# Fitting a Helical Minibinder to MobC

How does a small protein grip helices that mix oily side chains with amides and charges? Every group it covers gives up some contact with water, and the exchange has to be worthwhile. Our target is MobC, a plasmid mobilization relaxosome protein from Bacillota, and our binder has 86 residues.

Target sequence: MRANRSRKHRVEVAMNDQEYEEFMKHVEECGLSKQSYLLQLIKNRIPQPLPSDDFQEVIRQLRRIGNNINQVATIANKNGSIDILKFNTAKQELDKQIVEIRKQVYLPKEITSNLD

Starting binder: GLTPAEREYIRQLIEKLKNFIAAYKMMNEVLKEILADNDADEPSGEEDRRTKEELTALVKTTIAQIEALVATMQGMVAYLESLLAQ

Here is the predicted structure of the unmutated complex.
Amino acid sequence: MRANRSRKHRVEVAMNDQEYEEFMKHVEECGLSKQSYLLQLIKNRIPQPLPSDDFQEVIRQLRRIGNNINQVATIANKNGSIDILKFNTAKQELDKQIVEIRKQVYLPKEITSNLD
Amino acid sequence: GLTPAEREYIRQLIEKLKNFIAAYKMMNEVLKEILADNDADEPSGEEDRRTKEELTALVKTTIAQIEALVATMQGMVAYLESLLAQ
């Protein structure tokens, strides 16, 4: 701000309700500030939306599958019909990868070219 | 085209998706072993029969859900790889 005064020109843009709603949708989908979104467009870059409804559906299905895996472990362990060490190894690896993909997808976006 | 930083982000996402797919395939192999073991065991009564039937249905459902999710994620990987090829 005071340390970076190179951006001293301001412009106002009037929008109707539909234009504003579309603008805000695009800004929110990209995880950028309004200013950063517009500056990318001025540079002839169209910011990419965050991984979309497909990823959100993947995350919802992860919960269902995780619940089923836990029920399998409970039932199979009671019956002694499970290699518990092999199962726990696979479960730990899956839980680790769930954390890693959530970090990649849902962490707050920095203003960078990684998602632009 | 994609900047170098955008390409690196996409590469990292592909790597994470591939690792995730591999982890689900590992779990599915374990689930298939559980299913085979459960199917080979003779029930020791009606309560045990019901429990084994519940386990069979749950494991089969879970394997199918995992396979469908893996197919979706493989499609996502293919799309992301196509972006890097441009």
């Amino acid at each position: 701000m005071r340390a970076n005064r190179s951006r001293k020109h301001r412009v106002e843009v009037a929008m109707n309700d539909q234009e504003y709603e579309e603008f805000m949708k695009h800004v929110e989908e990209c995880g950028l500030s309004k200013q950063s979104y517009l500056l990318q467009l001025i540079k002839n870059r169209i910011p990419q939306p965050l991984p979309s409804d497909d990823f959100q559906e993947v995350i919802r299905q992860l919960r269902r599958i995780g619940n089923n895996i836990n029920q399998v472990a409970t039932i199979a362990n009671k019956n002694g019909s499970i290699d518990i060490l092999k199962f726990n190894t696979a479960k730990q690896e899956l839980d680790k990868q769930i954390v890693e993909i959530r970090k990649q997808v849902y962490l707050p976006k920095e203003i960078t070219s990684n998602l632009d | 085209g994609l900047t170098p930083a955008e390409r690196e982000y996409i590469r990292q996402l592909i790597e994470k998706l591939k690792n995730f797919i591999a982890a689900y395939k590992m779990m599915n192999e374990v689930l298939k072993e559980i299913l085979a073991d459960n199917d080979a065991d003779e029930p020791s009564g009606e309560e045990d029969r019901r429990t084994k039937e519940e386990l069979t249905a749950l494991v089969k459902t879970t394997i199918a859900q995992i396979e469908a999710l893996v197919a979706t994620m493989q499609g996502m990987v293919a799309y992301l790889e196509s972006l890097l090829a441009q």

All structures and binding outcomes here are computed rather than measured. Each variant is compared with the baseline, the best design so far, and its swaps carry forward only if it ranks higher.

## The flanks of the interface

Problem: Predict the outcome of Y9R + K52E on complex formation.

Solution: Complex formation is predicted to be disfavoured. Binder Tyr9 rests against target Gln104 and hydrogen-bonds to its backbone, whereas arginine turns to target Gln48. Binder position 52 loses a faint contact with target Asn79. Either swap could be responsible.

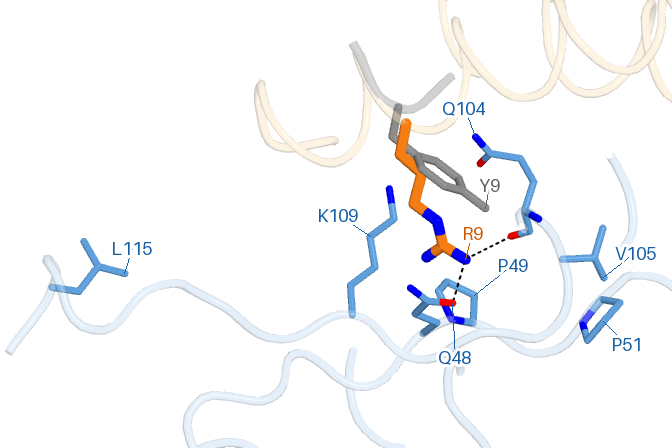
Y9R, with the old side chain gray, the new one orange, and target residues including Gln48 and Gln104 blue. In every panel, a dashed line is a polar contact in that particular model; the description keeps to bonds found in a majority of the models.

Problem: Does T51E increase binding, decrease it or leave it unchanged?

Solution: Predicted binding is unchanged. Binder Thr51 grazes target Ile75 and Asn79, while glutamate forms a salt bridge with target Lys78. The attraction may only just repay the cost of displacing water.

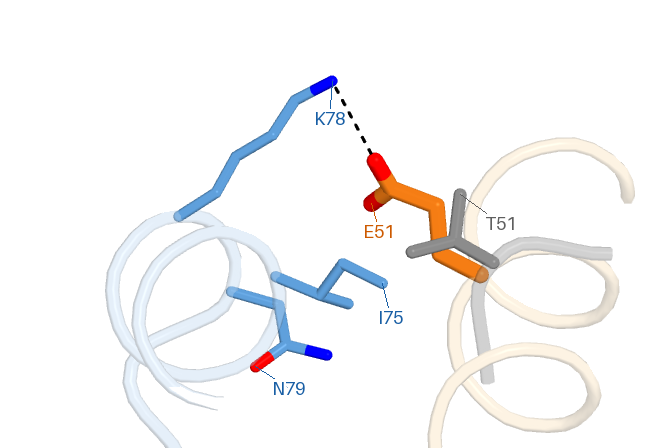
T51E with target Ile75, Lys78 and Asn79.

## Along the second helix

Problem: What's the likely effect of L55K?

Solution: Likely a loss in binding. Binder Leu55 nestles against target Val72, Ile75 and Ala76. Lysine keeps only Ile75 and brings its positive charge near target Lys78, so lost nonpolar contact and repulsion probably both contribute.

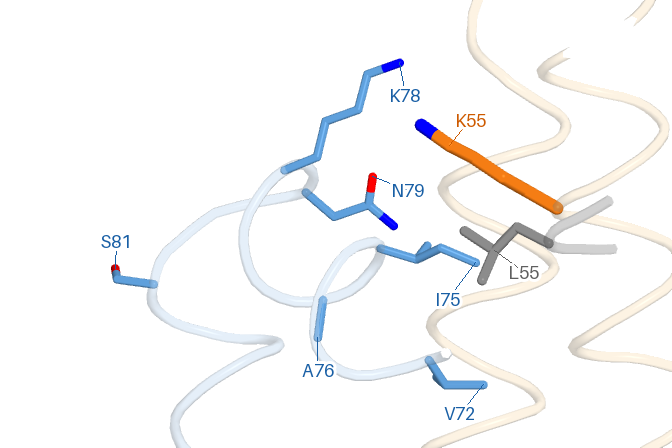
L55K among target Val72, Ile75, Ala76 and Lys78.

Problem: How should L31I + Q65L affect complex formation?

Solution: It is predicted to be unaffected. Binder position 31 trades target Val72 for a light touch on Ile69. Binder Leu65 lies against target Arg64 and Ile65 but cannot make glutamine's hydrogen bond to target Asn68. Binder Thr62 bonds to that asparagine instead, perhaps compensating.

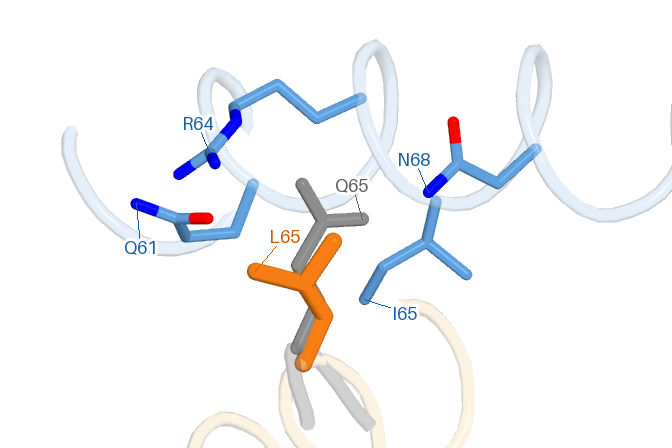
Q65L beside target Arg64, Ile65 and Asn68.

Problem: Classify the effect of Q65V on binding.

Solution: Decreased, in the prediction. Valine still meets target Ile65, and binder Thr62 again takes over the hydrogen bond to target Asn68. Because the leucine variant tolerates that same exchange, valine's shorter reach or poorer fit to a helix is a likelier explanation, although L31I complicates the comparison.

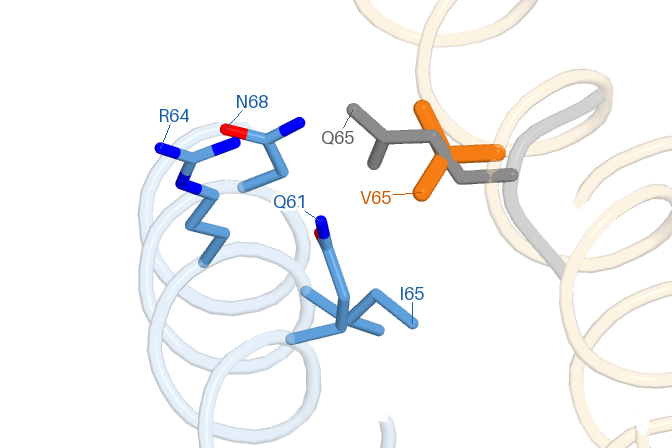
Q65V beside target Arg64, Ile65 and Asn68.

Problem: What would you expect from D48E + T51E?

Solution: Likely no real change in binding. Binder position 48 loses its glancing contact with target Asn79, while position 51 still skims target Ile75 and Asn79, this time without a salt bridge. Neither seems to bear much load.

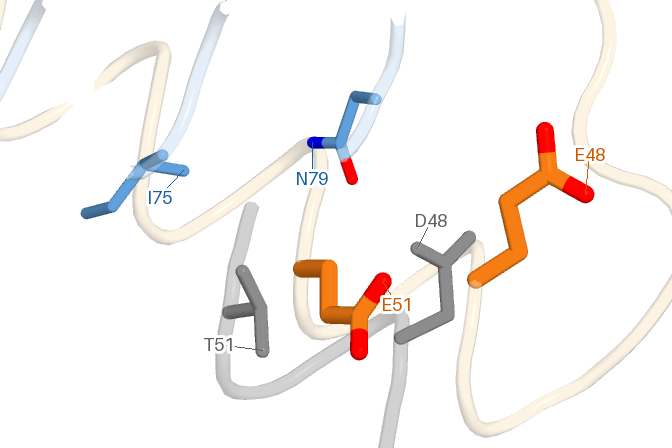
D48E + T51E near target Ile75 and Asn79.

Problem: Predict how L58A + L69G affects complex formation.

Solution: It is predicted to be disfavoured. Binder Leu58 covers target Asn68, Gln71 and Val72, and binder Leu69 covers target Val58 and Ile65. The small replacements surrender most of this, and binder Leu31 and Leu55 also lose target Val72. Glycine may loosen the helix too, but we cannot divide the blame.

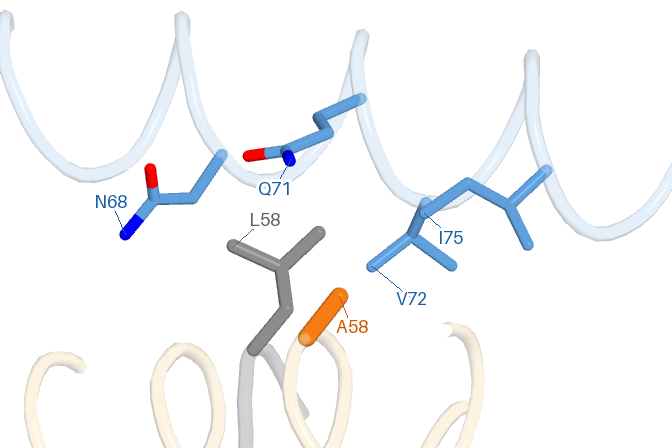
L58A opposite target Asn68, Gln71, Val72 and Ile75.

## Across both helices

Problem: Is binding increased, decreased or unchanged by F20Q + I66K?

Solution: Predicted binding is greatly decreased. In the baseline, binder Phe20 sits among target Leu62, Leu94, Gln97, Ile98 and Ile101, and binder Ile66 meets target Ile65. The variant cannot be placed reliably on MobC, so its contacts are unknown. Burying an amide and a charge in such oily surroundings is plausibly costly, though neither swap is tested alone.

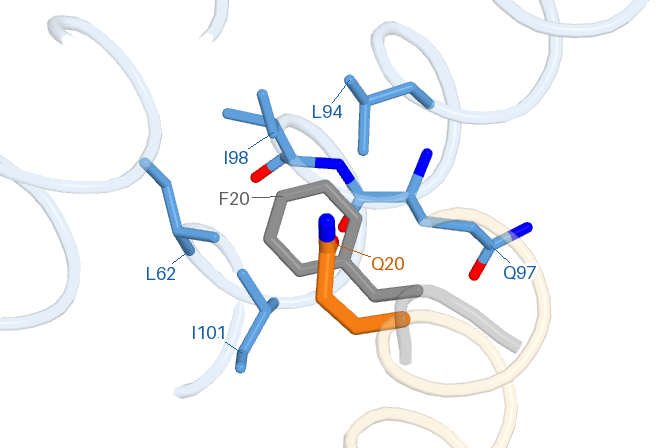
F20Q with target Leu62, Leu94, Gln97, Ile98 and Ile101.

Problem: What is L80R likely to do?

Solution: Likely a gain in binding, and L80R enters the baseline. Binder Leu80 has no lasting contact with MobC, and arginine only brushes target Phe55. So faint a contact does not explain the gain.

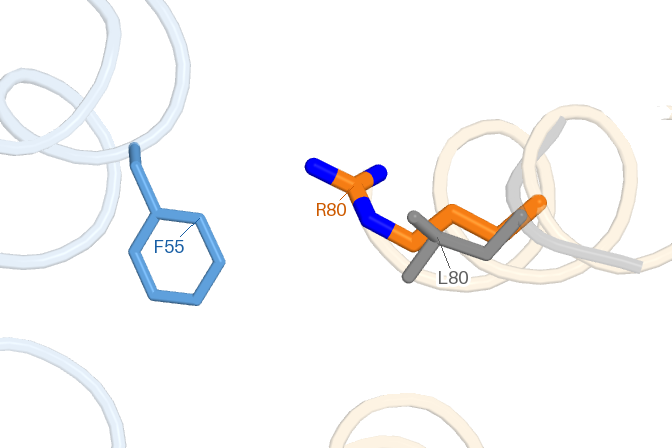
L80R near target Phe55.

Problem: Predict the outcome of E33K on complex formation.

Solution: It is predicted to stay about the same. Binder Glu33 forms a salt bridge with target Lys86, while lysine finds no steady partner. That bridge appears dispensable.

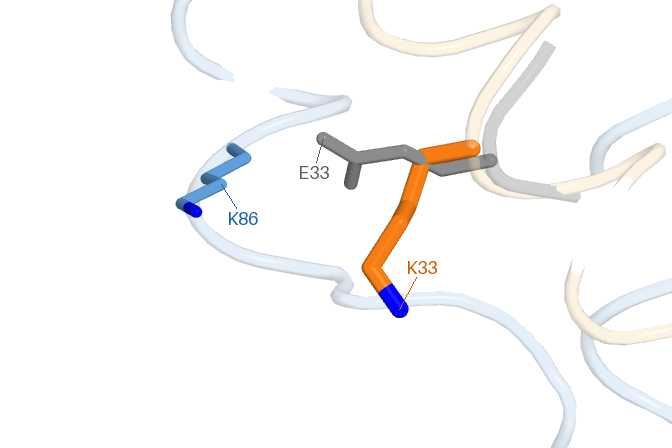
E33K near target Lys86.

Problem: How would you classify the effect of N19E + Y24F?

Solution: Computed binding is unchanged. Binder position 19 eases away from target Gln97. The ring at binder position 24 keeps target Leu62 and Leu94, suggesting that tyrosine's hydroxyl adds little.

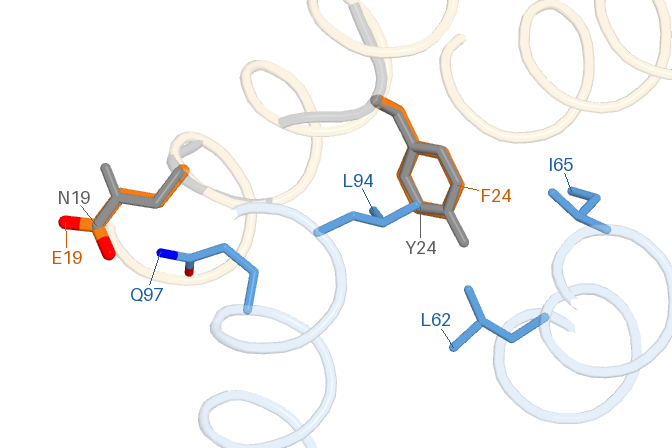
N19E + Y24F with target Leu62, Ile65, Leu94 and Gln97.

Problem: What's the likely effect of V30I?

Solution: Likely no real change. Binder Val30 touches target Lys86 and Phe87. Isoleucine keeps the former, and binder Ile34 picks up the latter, while binder Ala23 and Met26 shed contacts. The extra carbon seems to rearrange the packing without improving it.

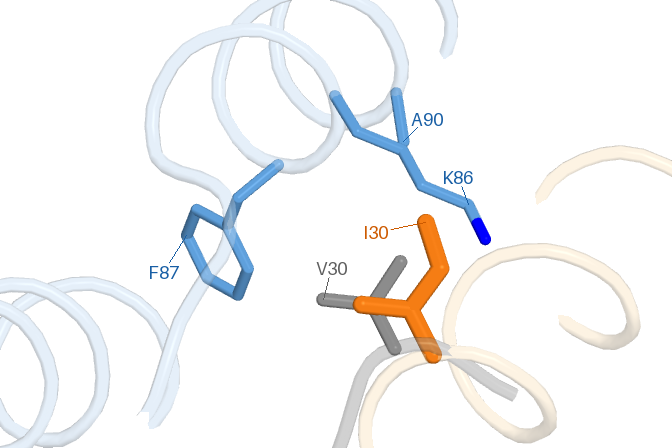
V30I against target Lys86, Phe87 and Ala90.

## Toward the helix ends

Problem: With binder Arg80 in place, how should T51E affect complex formation?

Solution: Again it is predicted to be unaffected. Threonine's light contacts with target Ile75 and Asn79 disappear, and glutamate gains no stable replacement. Its earlier salt bridge is evidently not a consistent feature.

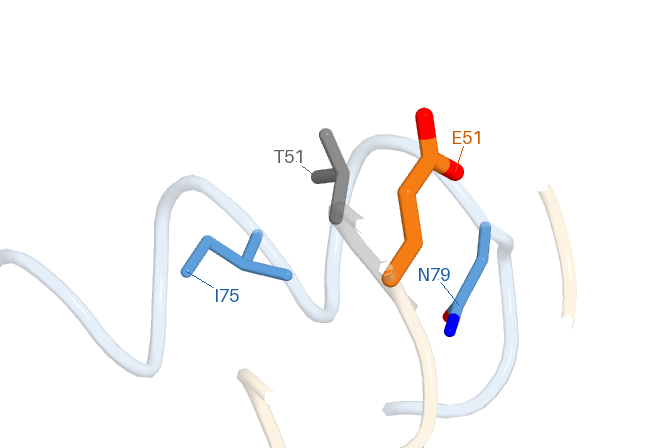
T51E beside target Ile75 and Asn79.

Problem: Does Y9F + M73E raise binding, lower it or leave it alone?

Solution: Modelled binding is unchanged. Without the hydroxyl, binder position 9 leaves target Gln104 and leans on Pro108. Binder position 73 loses a marginal contact with target Val58, and binder Leu69 and Met76 lose some packing. The contacts do not show why these losses are tolerated.

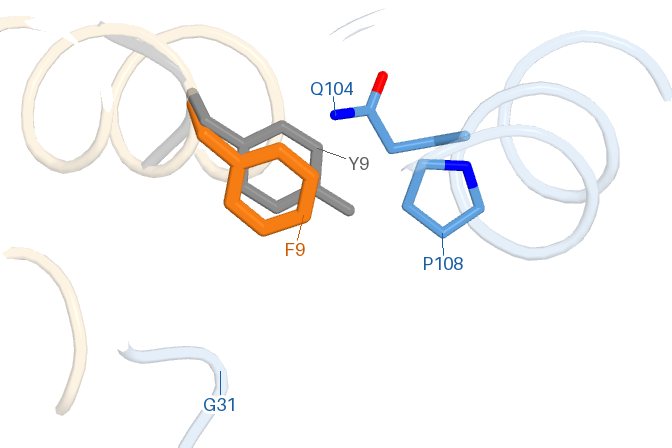
Y9F, with the old binder laid onto the new pose, near target Gly31, Gln104 and Pro108.

Problem: What would you expect from D37N?

Solution: Likely a gain in binding, so D37N joins L80R in the baseline. Binder Asp37 hardly reaches target Ser81, but asparagine settles against it and hydrogen-bonds to its backbone. An amide can donate a hydrogen bond where a carboxylate cannot, which may explain the gain. Nearby, binder Ile34 now meets target Ser81, and binder Asn38 bonds to target Asn79.

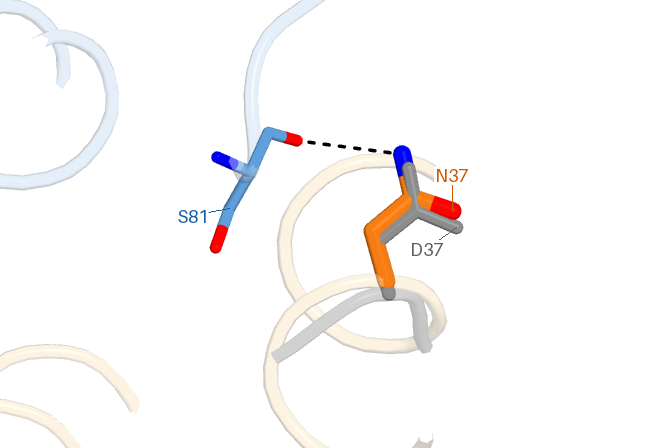
D37N beside target Ser81.

Problem: Predict what R80N does to complex formation.

Solution: It is predicted to make no real difference, and the baseline keeps Arg80. Asparagine loses the slight touch on target Phe55. Since both polar residues serve, the earlier gain may owe more to removing an unpartnered leucine than to adding a charge.

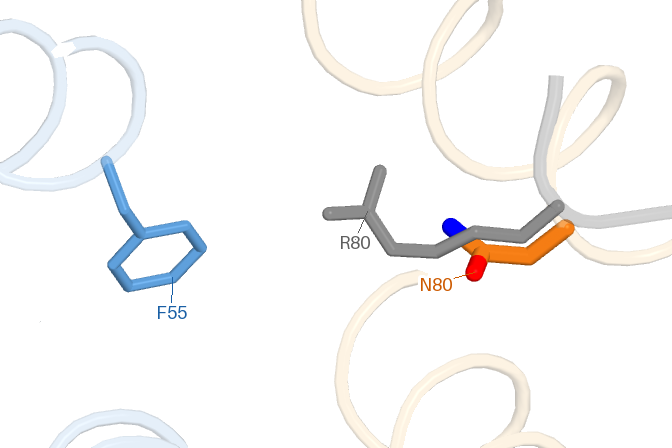
R80N near target Phe55.

## The face of the first helix

Problem: Classify the effect of Y24L on binding.

Solution: Unchanged, by prediction. Leucine keeps target Leu94 but releases target Leu62, which binder Leu69 now touches. An aromatic ring appears optional here.

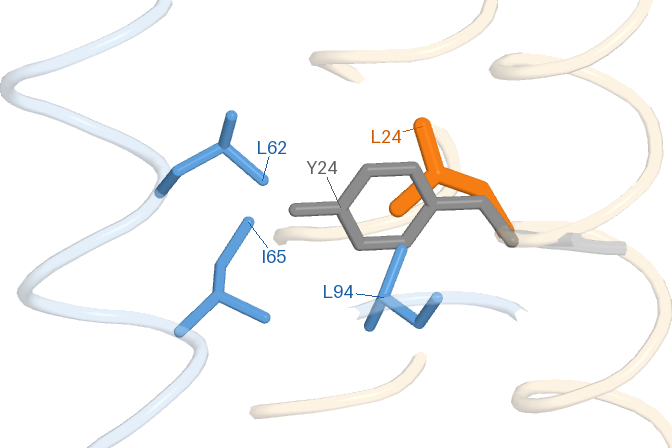
Y24L among target Leu62, Ile65 and Leu94.

Problem: What's the likely effect of Q12E + F20L?

Solution: Likely a gain in binding, and both swaps are kept. Binder Glu12 hydrogen-bonds to target Gln104, which glutamine only grazes. Binder Leu20 retains target Gln97, Ile98 and Ile101 while giving up Leu62. The new bond, the smaller nonpolar side chain or both could account for the improvement.

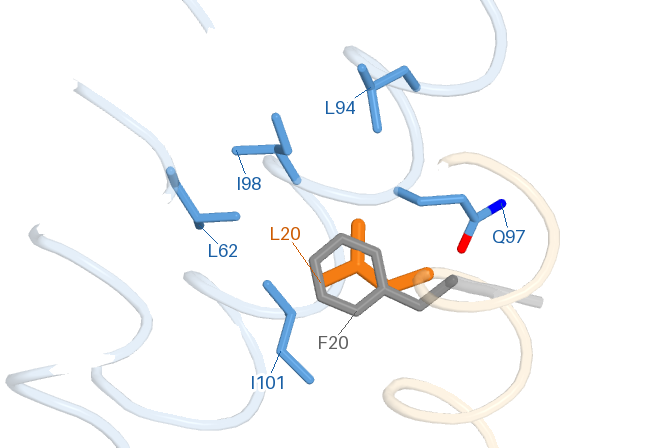
F20L with target Leu62, Leu94, Gln97, Ile98 and Ile101.

## The whole interface

The best design carries Q12E + F20L + D37N + L80R and is predicted to bind far better than the start. Its interface is modelled with confidence, and binder Arg80 now rests on target Phe55 and forms a salt bridge with target Asp54.

Final binder: GLTPAEREYIRELIEKLKNLIAAYKMMNEVLKEILANNDADEPSGEEDRRTKEELTALVKTTIAQIEALVATMQGMVAYRESLLAQ

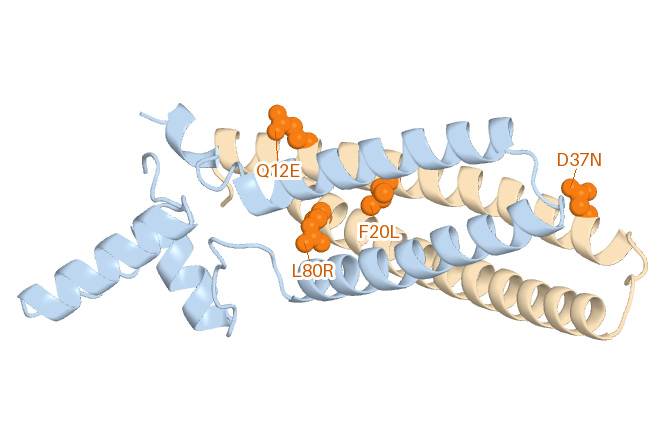
The final complex, with MobC pale blue, the binder pale orange and side chains that differ from the start as orange spheres.

So what does MobC want? The predictions favour a nonpolar face spanning both binder helices. Binder Leu20 meets target Ile98 and Ile101, binder Leu55 and Leu58 gather around target Val72, and binder Ile66 and Leu69 cover target Ile65. Binder positions 20 and 24 need no ring, while position 65 fares better in variants with glutamine or leucine than with valine.

Around that face, the predictions favour hydrogen-bonding partners: binder Asn37 for the backbone of target Ser81, and possibly binder Glu12 for target Gln104. They also prefer a polar residue at binder position 80, whereas salt bridges from binder positions 33 and 51 make little difference. They argue against lysine at binder position 55 and, on the evidence of paired swaps, against making positions 20 and 66 polar or cutting back the leucines at 58 and 69.